# Reading nanobody variants against zebrafish Band 4.1-like protein 4

Target, Band 4.1-like protein 4 (epb41l4a) from Danio rerio: FYCEVLLLDESKLILTTQQQGIKKSTRGSVVLDYVFSHVNLAETEYFGVRYCDRSHQTFWLDPSKTLAEHKDLIATGPPYTLYFGVKFYAEDPGKLKEEITRYQFFLQVKQDVLQGRLPCAFNISAQLAALAIQSELGDYDPYKHTAGYVSEYRFVPDQKEDLEDSIEQIHKTLLGQVPAEAENNYLAIAKTLEMYGVDLHPVFGEKQAEYFLGLTPVGVVVYKNKTQVGKYFWPRITKVYFKETQFELRVLGRDCNETSFFFDAASKTACKNLWKCCVEHHTFFRMPE

Starting nanobody: ELQLVESGGGLVQAGGSLTVSCAASGFTFSDYAMGWSRQAPGKERELVAMINSERWQYHADTVEGRFTISRDNAKNTLYLQMNSLKPEDTAMYYCVAGDEGTHDNQPENYDYWGQGTQVTVSG

In silico complex, binder last:
């Protein structure tokens, strides 16, 4: 067995049979524990390890299953590639107890912005990038940070000179912020963005209309044409069900009436994955701590 | 044919503990959501706890912290450990099962029911 675990700081953790005794019969929890120990995490409940199948669908490594039971993972290798990341986004990352946990959240959210999963307007993009630069480089120094220095770094998907100029101007205003403070300020802004912590799953409604279900820290959000058309808080969700490709949510309204919403996934595999992710979110976020 | 047989009910004093069990047969146990529903005289059925096919759980607020559900897929057996029992826990306790995709806090959506085991809490 040979796998590379890609970490959020872009480093790799190599796990093998020879070095760690990891075999296909090893449980996912053992792999997770190696990763959590390596990054020195105590608040591990927010984090997981993902893999992609040959169809580019992503799945979370199940800590209770053996690696062999992850058949879509086993089909991709050896070698295997795993991705460490935030599984459950804290609604307020500022309330995380340990700085190392907030740092890992910062790295994850920075990646989400860079990869376009967390869209933000020009002014917000400039603020976030300036805070990231403050964390990486420290205070603006005109002798070290010569014209165009921002262009050596990537913070957003379409980073143009006008944005880079704005980033530089904001960086100059951040004098005295230490890395941890800049990272916390980054998270404080990012947590307010609409797509913060949203895990999108494509689904179809009536007449094959296309929707996305967003699994979020507060509930399930339904999107059509990039517009929110429904929002159902986790405590109000009373049923999460799948059969074949059909997915059902039952929601308790304020009038104490229950309504079921039905969607179709593209495949049985996608439907079960949506269901499993939804149940995991429902369980995690029903416990407000 | 799917069969659910409860056991372990009885008379217990308030504050005591009891474990009820459900022996399951006639299906691939690990593929099913399993749960415990209870019904006291004159009251509606209540789903007390459930554990789905992926081992995620729900407990009713009325039993949270006191009851623990577990499953042994190798023995096709479901358990409910009941601690700190109260007179209001007196009910017929039914083993229930739903298909693989079931994650539901209401008893009406579980298709399969055992005959039940009586738990009576005195005091």
């Amino acid at each position: 067995f040979y796998c590379e675990v890609l970490l959020l700081d872009e480093s790799k953790l190599i796990l093998t049979t020879q070095q760690q005794g990891i075999k296909k019969s090893t449980r996912g929890s053992v792999v997770l524990d190696y990763v959590f120990s390596h990054v020195n995490l105590a608040e591990t409940e927010y984090f997981g390890v993902r893999y992609c199948d040959r169809s580019h669908q992503t799945f979370w490594l199940d800590p209770s299953k053996t690696l062999a039971e992850h058949k879509d993972l086993i089909a991709t290798g050896p070698p295997y590639t795993l991705y460490f990341g935030v599984k459950f986004y804290a609604e307020d990352p500022g309330k995380l107890k340990e700085e190392i946990t907030r740092y890992q959240f910062f790295l994850q959210v920075k990646q989400d912005v860079l990869q376009g999963r967390l869209p933000c307007a020009f002014n917000i993009s400039a603020q976030l990038a300036a805070l990231a630069i403050q964390s990486e480089l420290g205070d603006y120094d005109p002798y070290k940070h010569t014209a165009g220095y921002v262009s050596e770094y990537r913070f957003v998907p379409d980073q143009k000179e006008d944005l880079e100029d704005s980033i530089e101007q904001i960086h100059k205003t951040l004098l005295g912020q230490v890395p941890a403070e800049a990272e916390n300020n980054y998270l404080a802004i990012a947590k307010t963005l609409e797509m913060y912590g949203v895990d999108l799953h494509p689904v179809f409604g009536e007449k094959q209309a296309e929707y996305f279900l967003g699994l979020t820290p507060v509930g399930v959000v339904v999107y059509k044409n990039k517009t929110q058309v429904g929002k159902y808080f986790w405590p109000r969700i009373t049923k999460v069900y799948f059969k074949e490709t059909q997915f059902e949510l039952r929601v308790l309204g304020r009038d104490c009436n229950e309504t079921s919403f039905f969607f179709d996934a593209a495949s049985k595999t996608a439907c079960k994955n949506l269901w499993k992710c939804c149940v995991e979110h429902h369980t995690f976020f029903r416990m407000p701590e | 044919e799917l069969q659910l047989v409860e056991s372990g009910g009885g008379l217990v004093q308030a504050g005591g503990s009891l474990t009820v069990s459900c022996a399951a047969s006639g299906f691939t146990f690990s593929d099913y959501a399993m749960g415990w529903s209870r019904q006291a005289p004159g009251k509606e059925r209540e789903l007390v706890a459930m554990i789905n096919s992926e081992r995620w759980q729900y407990h009713a607020d009325t039993v949270e912290g006191r009851f623990t559900i577990s499953r042994d897929n190798a023995k096709n057996t479901l358990y409910l450990q009941m601690n700190s029992l109260k007179p209001e826990d007196t009910a017929m306790y039914y083993c229930v099962a739903g298909d693989e995709g079931t994650h539901d806090n209401q008893p009406e959506n579980y298709d399969y029911w055992g005959q039940g085991t009586q738990v009576t809490v005195s005091g």

The site on the target combines strands carrying T238 to K243 and R250, a helical face running from K272 to R286, and a loop bearing D62 and K65. Lysines and arginines surround its hydrophobic residues, including W275 and V279. The binder's CDR2 lies mainly against the helical face, while CDR3 follows the strands.

Numbering is sequential along each chain and follows no antibody scheme. All structures and binding outcomes here are computed, not measured. Each trial starts from the best design so far and is compared with it.

## Trial 1

Are S53I and N109Y worth making in the binder? Probably not; binding is predicted to fall sharply.

Binder S53 only grazes target W275, and binder N109 sits at the edge of target K239 and R250. With both enlarged, the nanobody cannot be placed reliably. Crowding is one possible cause, but neither mutation can be blamed individually. The starting design stays.

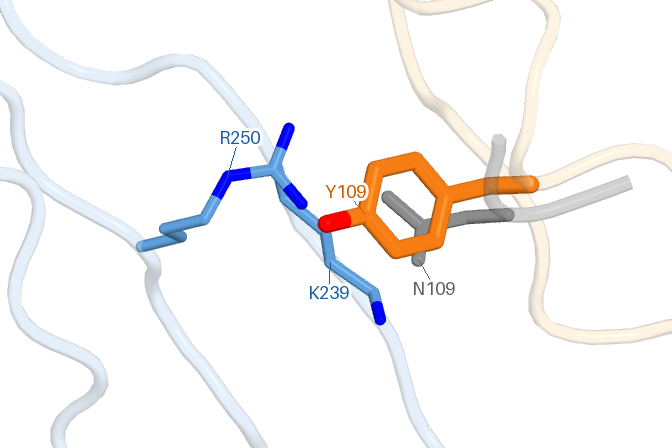
Close-up of N109Y near target K239 and R250, with the old side chain gray, the new one orange and target residues blue. In every panel, a dashed line is a polar contact in that particular model; the text goes by what most predictions agree on, which may be fewer bonds.

## Trial 2

Do W56S and Q106N damage the interface? No, they are predicted to benefit binding greatly, and both are carried forward.

Binder W56 rests against target V279, E280 and T283, which serine hardly reaches. Binder Q106 lies against target R250 and hydrogen-bonds to target E258, whereas asparagine only brushes R250. Elsewhere, binder E54 gains packing against target K272. The contacts, mostly losses, do not explain so large a gain, though smaller side chains may let the loops settle better.

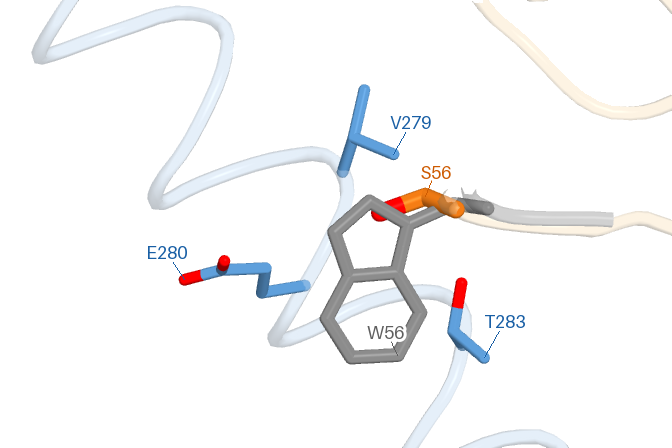
Close-up of W56S with target V279, E280 and T283.

## Trial 3

Is G101M harmful or helpful? Very harmful, according to the prediction, so glycine stays.

Binder G101 uses its backbone to hydrogen-bond with the backbone of target F242 and with target W275. The methionine variant has no dependable binding arrangement. Glycine needs little room and allows unusual backbone angles, and this close approach probably requires one or both properties.

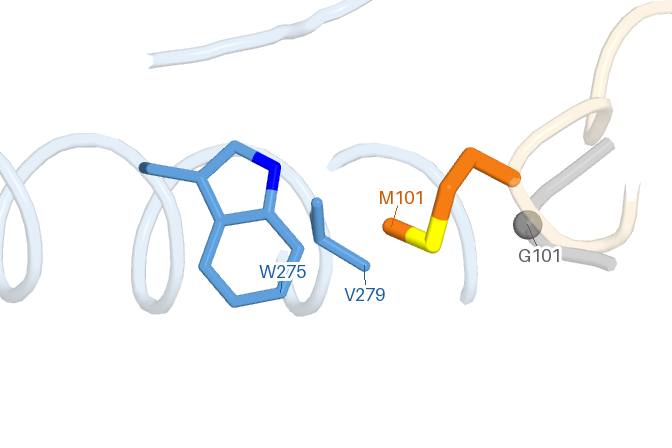
Close-up of G101M with target W275 and V279.

## Trial 4

In the model, does E54Q tighten or loosen the complex? It loosens the modelled complex greatly and is dropped.

Binder E54 forms salt bridges with target K65, K272 and K276 and nestles against target W275, despite the like charge of target D62 nearby. Glutamine has almost the same shape but is neutral, and with it the nanobody's position becomes uncertain. This suggests that the lysine cluster needs a negative charge.

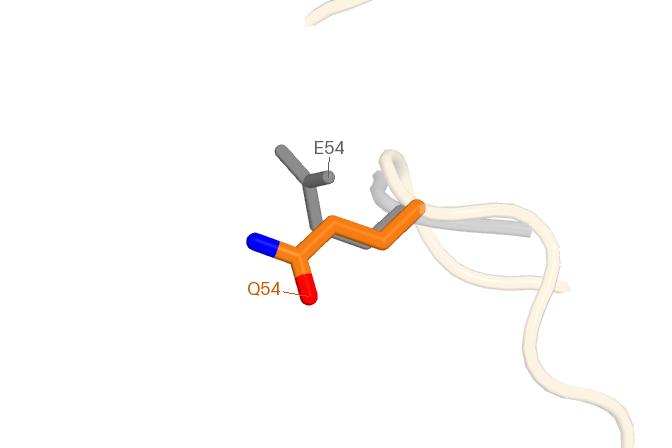
Close-up of E54Q in the binder.

## Trial 5

Is D99M a worthwhile change? Probably not; a large loss of binding is predicted.

Binder D99 lies against target Y241 and hydrogen-bonds to it. Methionine is longer, uncharged and a poor hydrogen-bond partner, and no trustworthy complex emerges with it. Either lost polarity or added length could be responsible. Aspartate is retained.

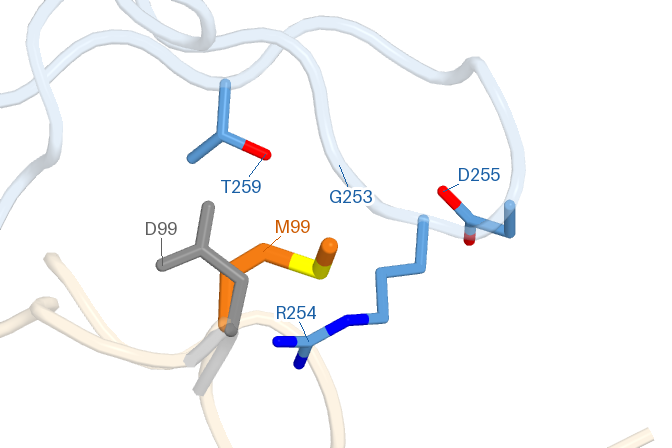
Close-up of D99M with target G253, R254, D255 and T259.

## Trial 6

Would N52D with D104Q hurt the interface? Yes, binding is expected to suffer, and neither is kept.

Binder position 52 touches target W275 as either residue. Binder D104 forms salt bridges with target K239 and R250, while glutamine keeps only the packing against K239. Binder H103 also loses its packing against target V240, and binder N105 its hydrogen bond to target R250. The missing charge at 104 is a plausible cause, although the new charge at 52 may contribute.

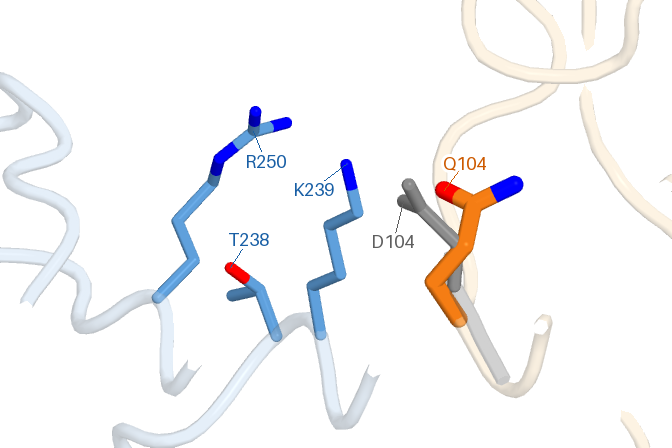
Close-up of D104Q with target T238, K239 and R250.

## Trial 7

Does D99E help or harm? It harms predicted binding severely, so D99 remains.

Glutamate preserves the charge and adds just one methylene, yet the nanobody no longer docks convincingly. Taken with D99M, this suggests that charge alone is insufficient: aspartate's short reach probably suits the hydrogen bond and close fit with target Y241.

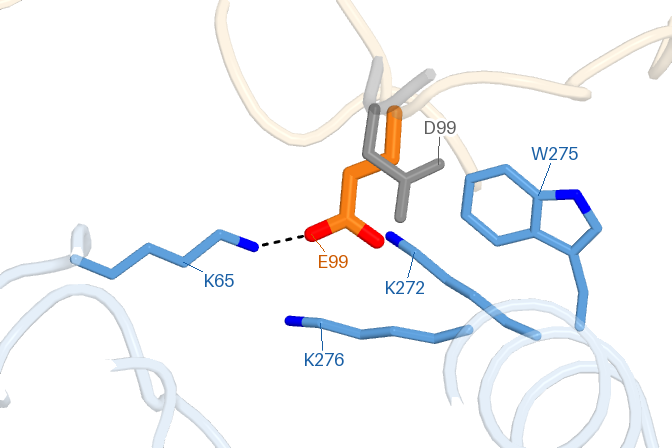
Close-up of D99E with target K65, K272, W275 and K276.

## Trial 8

Do N52T and H59Y make the modelled complex tighter or looser? Tighter, by the prediction, and both join the best design so far.

Binder T52 leans on target W275 as asparagine does, and binder Y59 preserves the backbone hydrogen bond to target R286. The new contact lies elsewhere, between binder H103 and target H282. A small shift in seating may be involved, but the local contacts do not reveal which mutation matters.

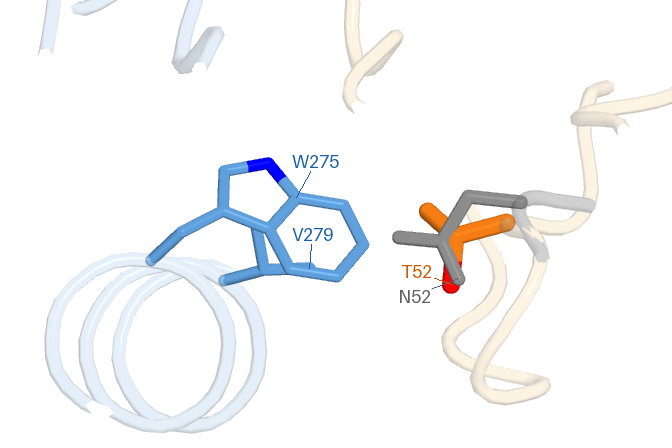
Close-up of N52T with target W275 and V279.

## Trial 9

Is it worth combining D99M with N109E? Probably not; predicted binding drops steeply, and the pair is discarded.

Beforehand, binder D99 hydrogen-bonds to target Y241 and binder N109 just reaches target R250. Afterwards, the complex is too uncertain to interpret. D99M alone has a similar effect in trial 5, so this result says little about glutamate at 109.

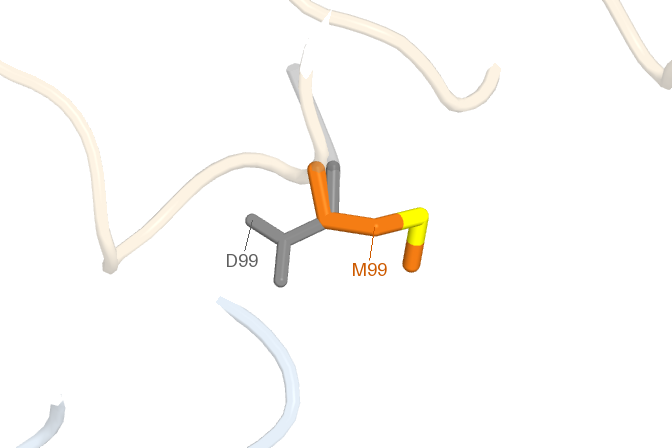
Close-up of D99M in the binder.

## Trial 10

Does N109S damage the interface? No, predicted binding holds at about the same level.

Serine, like asparagine, is neutral and makes only glancing contact with target R250. Elsewhere, binder H103 trades packing against target H282 for a hydrogen bond to it. The amide at 109 seems to contribute little, but with no clear gain, the best design so far keeps N109.

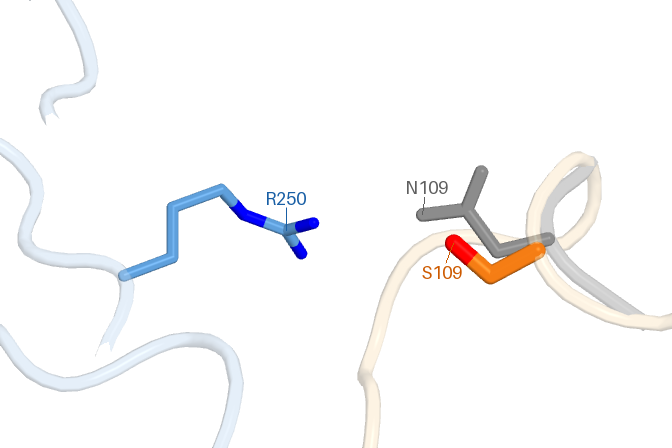
Close-up of N109S with target R250.

## Trial 11

Are Y58E and G101I harmful or helpful together? Strongly harmful in the prediction, so both are left behind.

The pair removes the binder ring that lies against target R286 and puts a branched side chain where binder G101 meets target F242 and W275. No reliable placement results. As with G101M, losing glycine could be enough, which leaves the effect of Y58E unresolved.

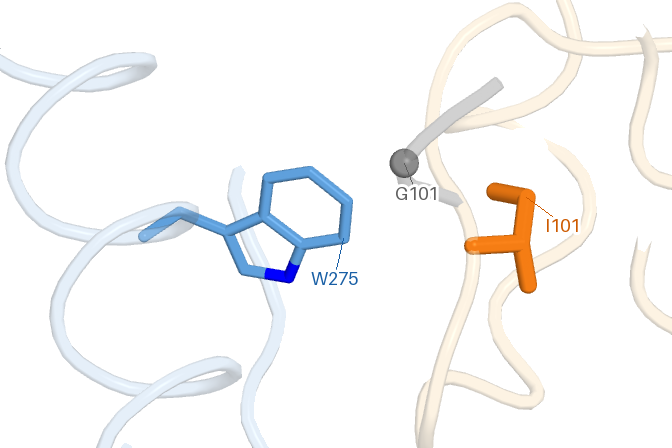
Close-up of G101I with target W275.

## Trial 12

In the model, do Y59H and N106D tighten or loosen the complex? They loosen the computed complex considerably, and neither is adopted.

Binder Y59 has a backbone hydrogen bond to target R286, and binder N106 skims target R250. The variant's contacts cannot be assigned with confidence. The old contacts do not explain the loss: histidine makes the same backbone bond in earlier designs, and an acid near arginine looks reasonable.

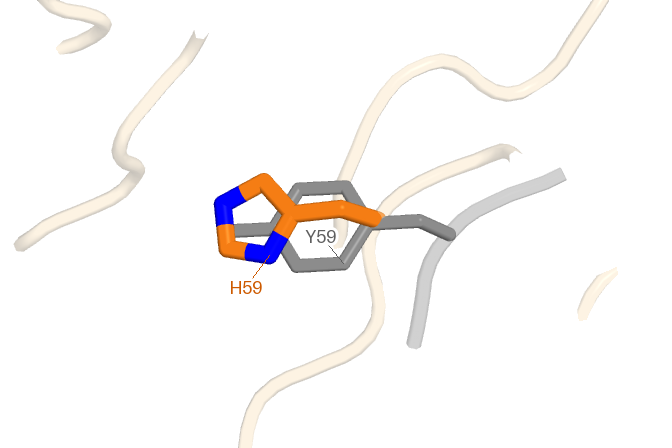
Close-up of Y59H in the binder.

## Trial 13

Would S56K with Y59H be worth making? Probably not; much weaker binding is predicted, so S56 and Y59 stay.

Binder S56 makes scant contact with target V279, E280 and T283, while binder Y59 bonds to target R286. The variant finds no convincing fit. A long, positive lysine may suit this lysine-rich helical face poorly, but Y59H is shared with trial 12 and could underlie both losses.

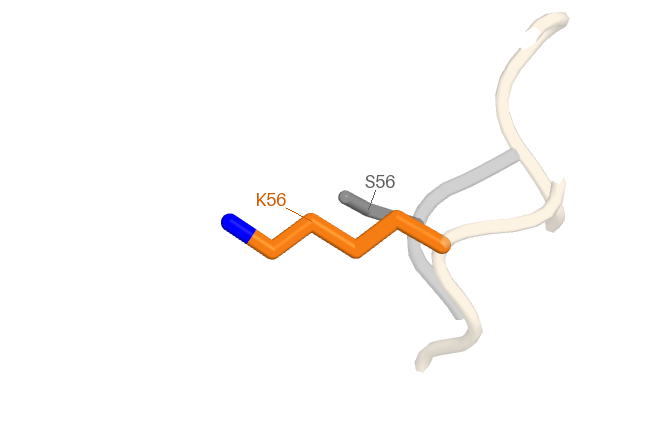
Close-up of S56K in the binder.

## Trial 14

Do H103Y and N109D harm the interface? No, they are expected to improve binding, and both are carried forward.

Binder Y103 retains histidine's backbone hydrogen bond with target V240 and its packing against target V240, V279 and H282, and adds a hydrogen bond to H282. Binder D109 turns a marginal contact with target R250 into a salt bridge, which neither asparagine nor serine can offer. Both changes plausibly help, but their contributions are not separated.

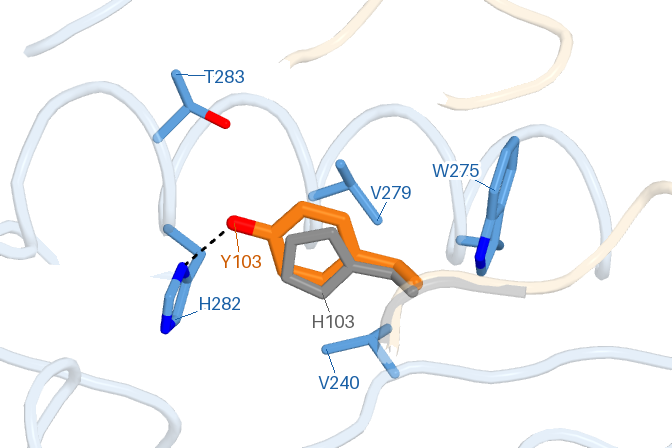
Close-up of H103Y with target V240, W275, V279, H282 and T283.

## Trial 15

Is the pairing of S56F and N105Y helpful or harmful? Harmful, the prediction indicates, and it is not kept.

Binder F56 presses against target K276, V279 and E280, on a surface that serine scarcely meets. Binder Y105 keeps the backbone bond and packing with target T238, but exchanges a hydrogen bond to target R250 for one to target E258. Binder Y58 gains a hydrogen bond to target R286, while binder E54 loses packing against target K272 and K276. Bulk at 56 may disturb E54, which would fit trial 2, though neither trial isolates that position.

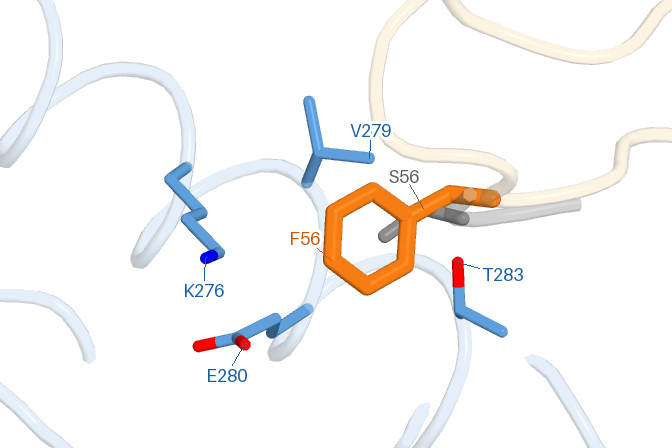
Close-up of S56F with target K276, V279, E280 and T283.

## The resulting design

The best design overall comes from trial 14 and carries N52T, W56S, H59Y, H103Y, Q106N and N109D. Its predicted binding is far better than that of the starting design, and its interface is modelled with confidence.

Final nanobody: ELQLVESGGGLVQAGGSLTVSCAASGFTFSDYAMGWSRQAPGKERELVAMITSERSQYYADTVEGRFTISRDNAKNTLYLQMNSLKPEDTAMYYCVAGDEGTYDNNPEDYDYWGQGTQVTVSG

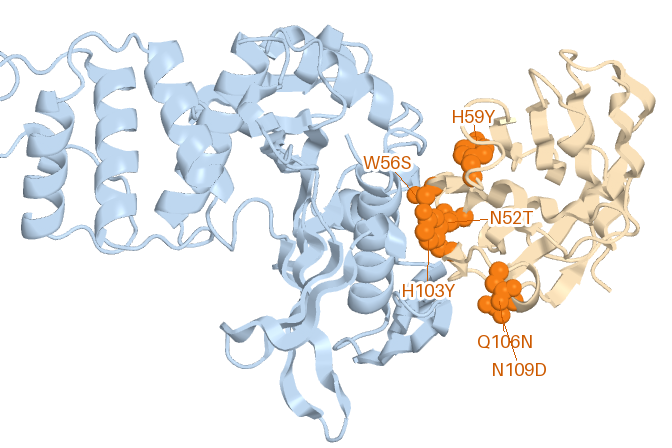
The whole final complex, with the target pale blue, the binder pale orange and side chains that differ from the start as orange spheres.

## What this target wants from a binder

The predictions favor acidic binder residues facing the target's positive charges. The clearest case is E54, among target K65, K272 and K276. Binder E100 also pairs with target K272, binder D104 and D109 with target R250, and binder framework residue D61 with target R286.

They also favor a CDR3 whose backbone bonds to the target's strand, with binder G101, Y103 and N105 meeting target F242, V240 and T238. Single mutations support keeping glycine at 101 and the short aspartate at 99, beside target Y241.

Along the helical face, the preferred design sets binder T52 against target W275, binder Y58 and Y59 at target R286, and the ring of binder Y103 against target V279 and H282. It has small polar residues at binder 56 and 106. These preferences rest on paired mutations and are less certain.

The predictions argue against neutralizing binder E54, lengthening D99 or adding bulk at G101. More tentatively, they disfavor removing the charge at binder 104 or placing a large side chain at 56, even one that touches more of the target.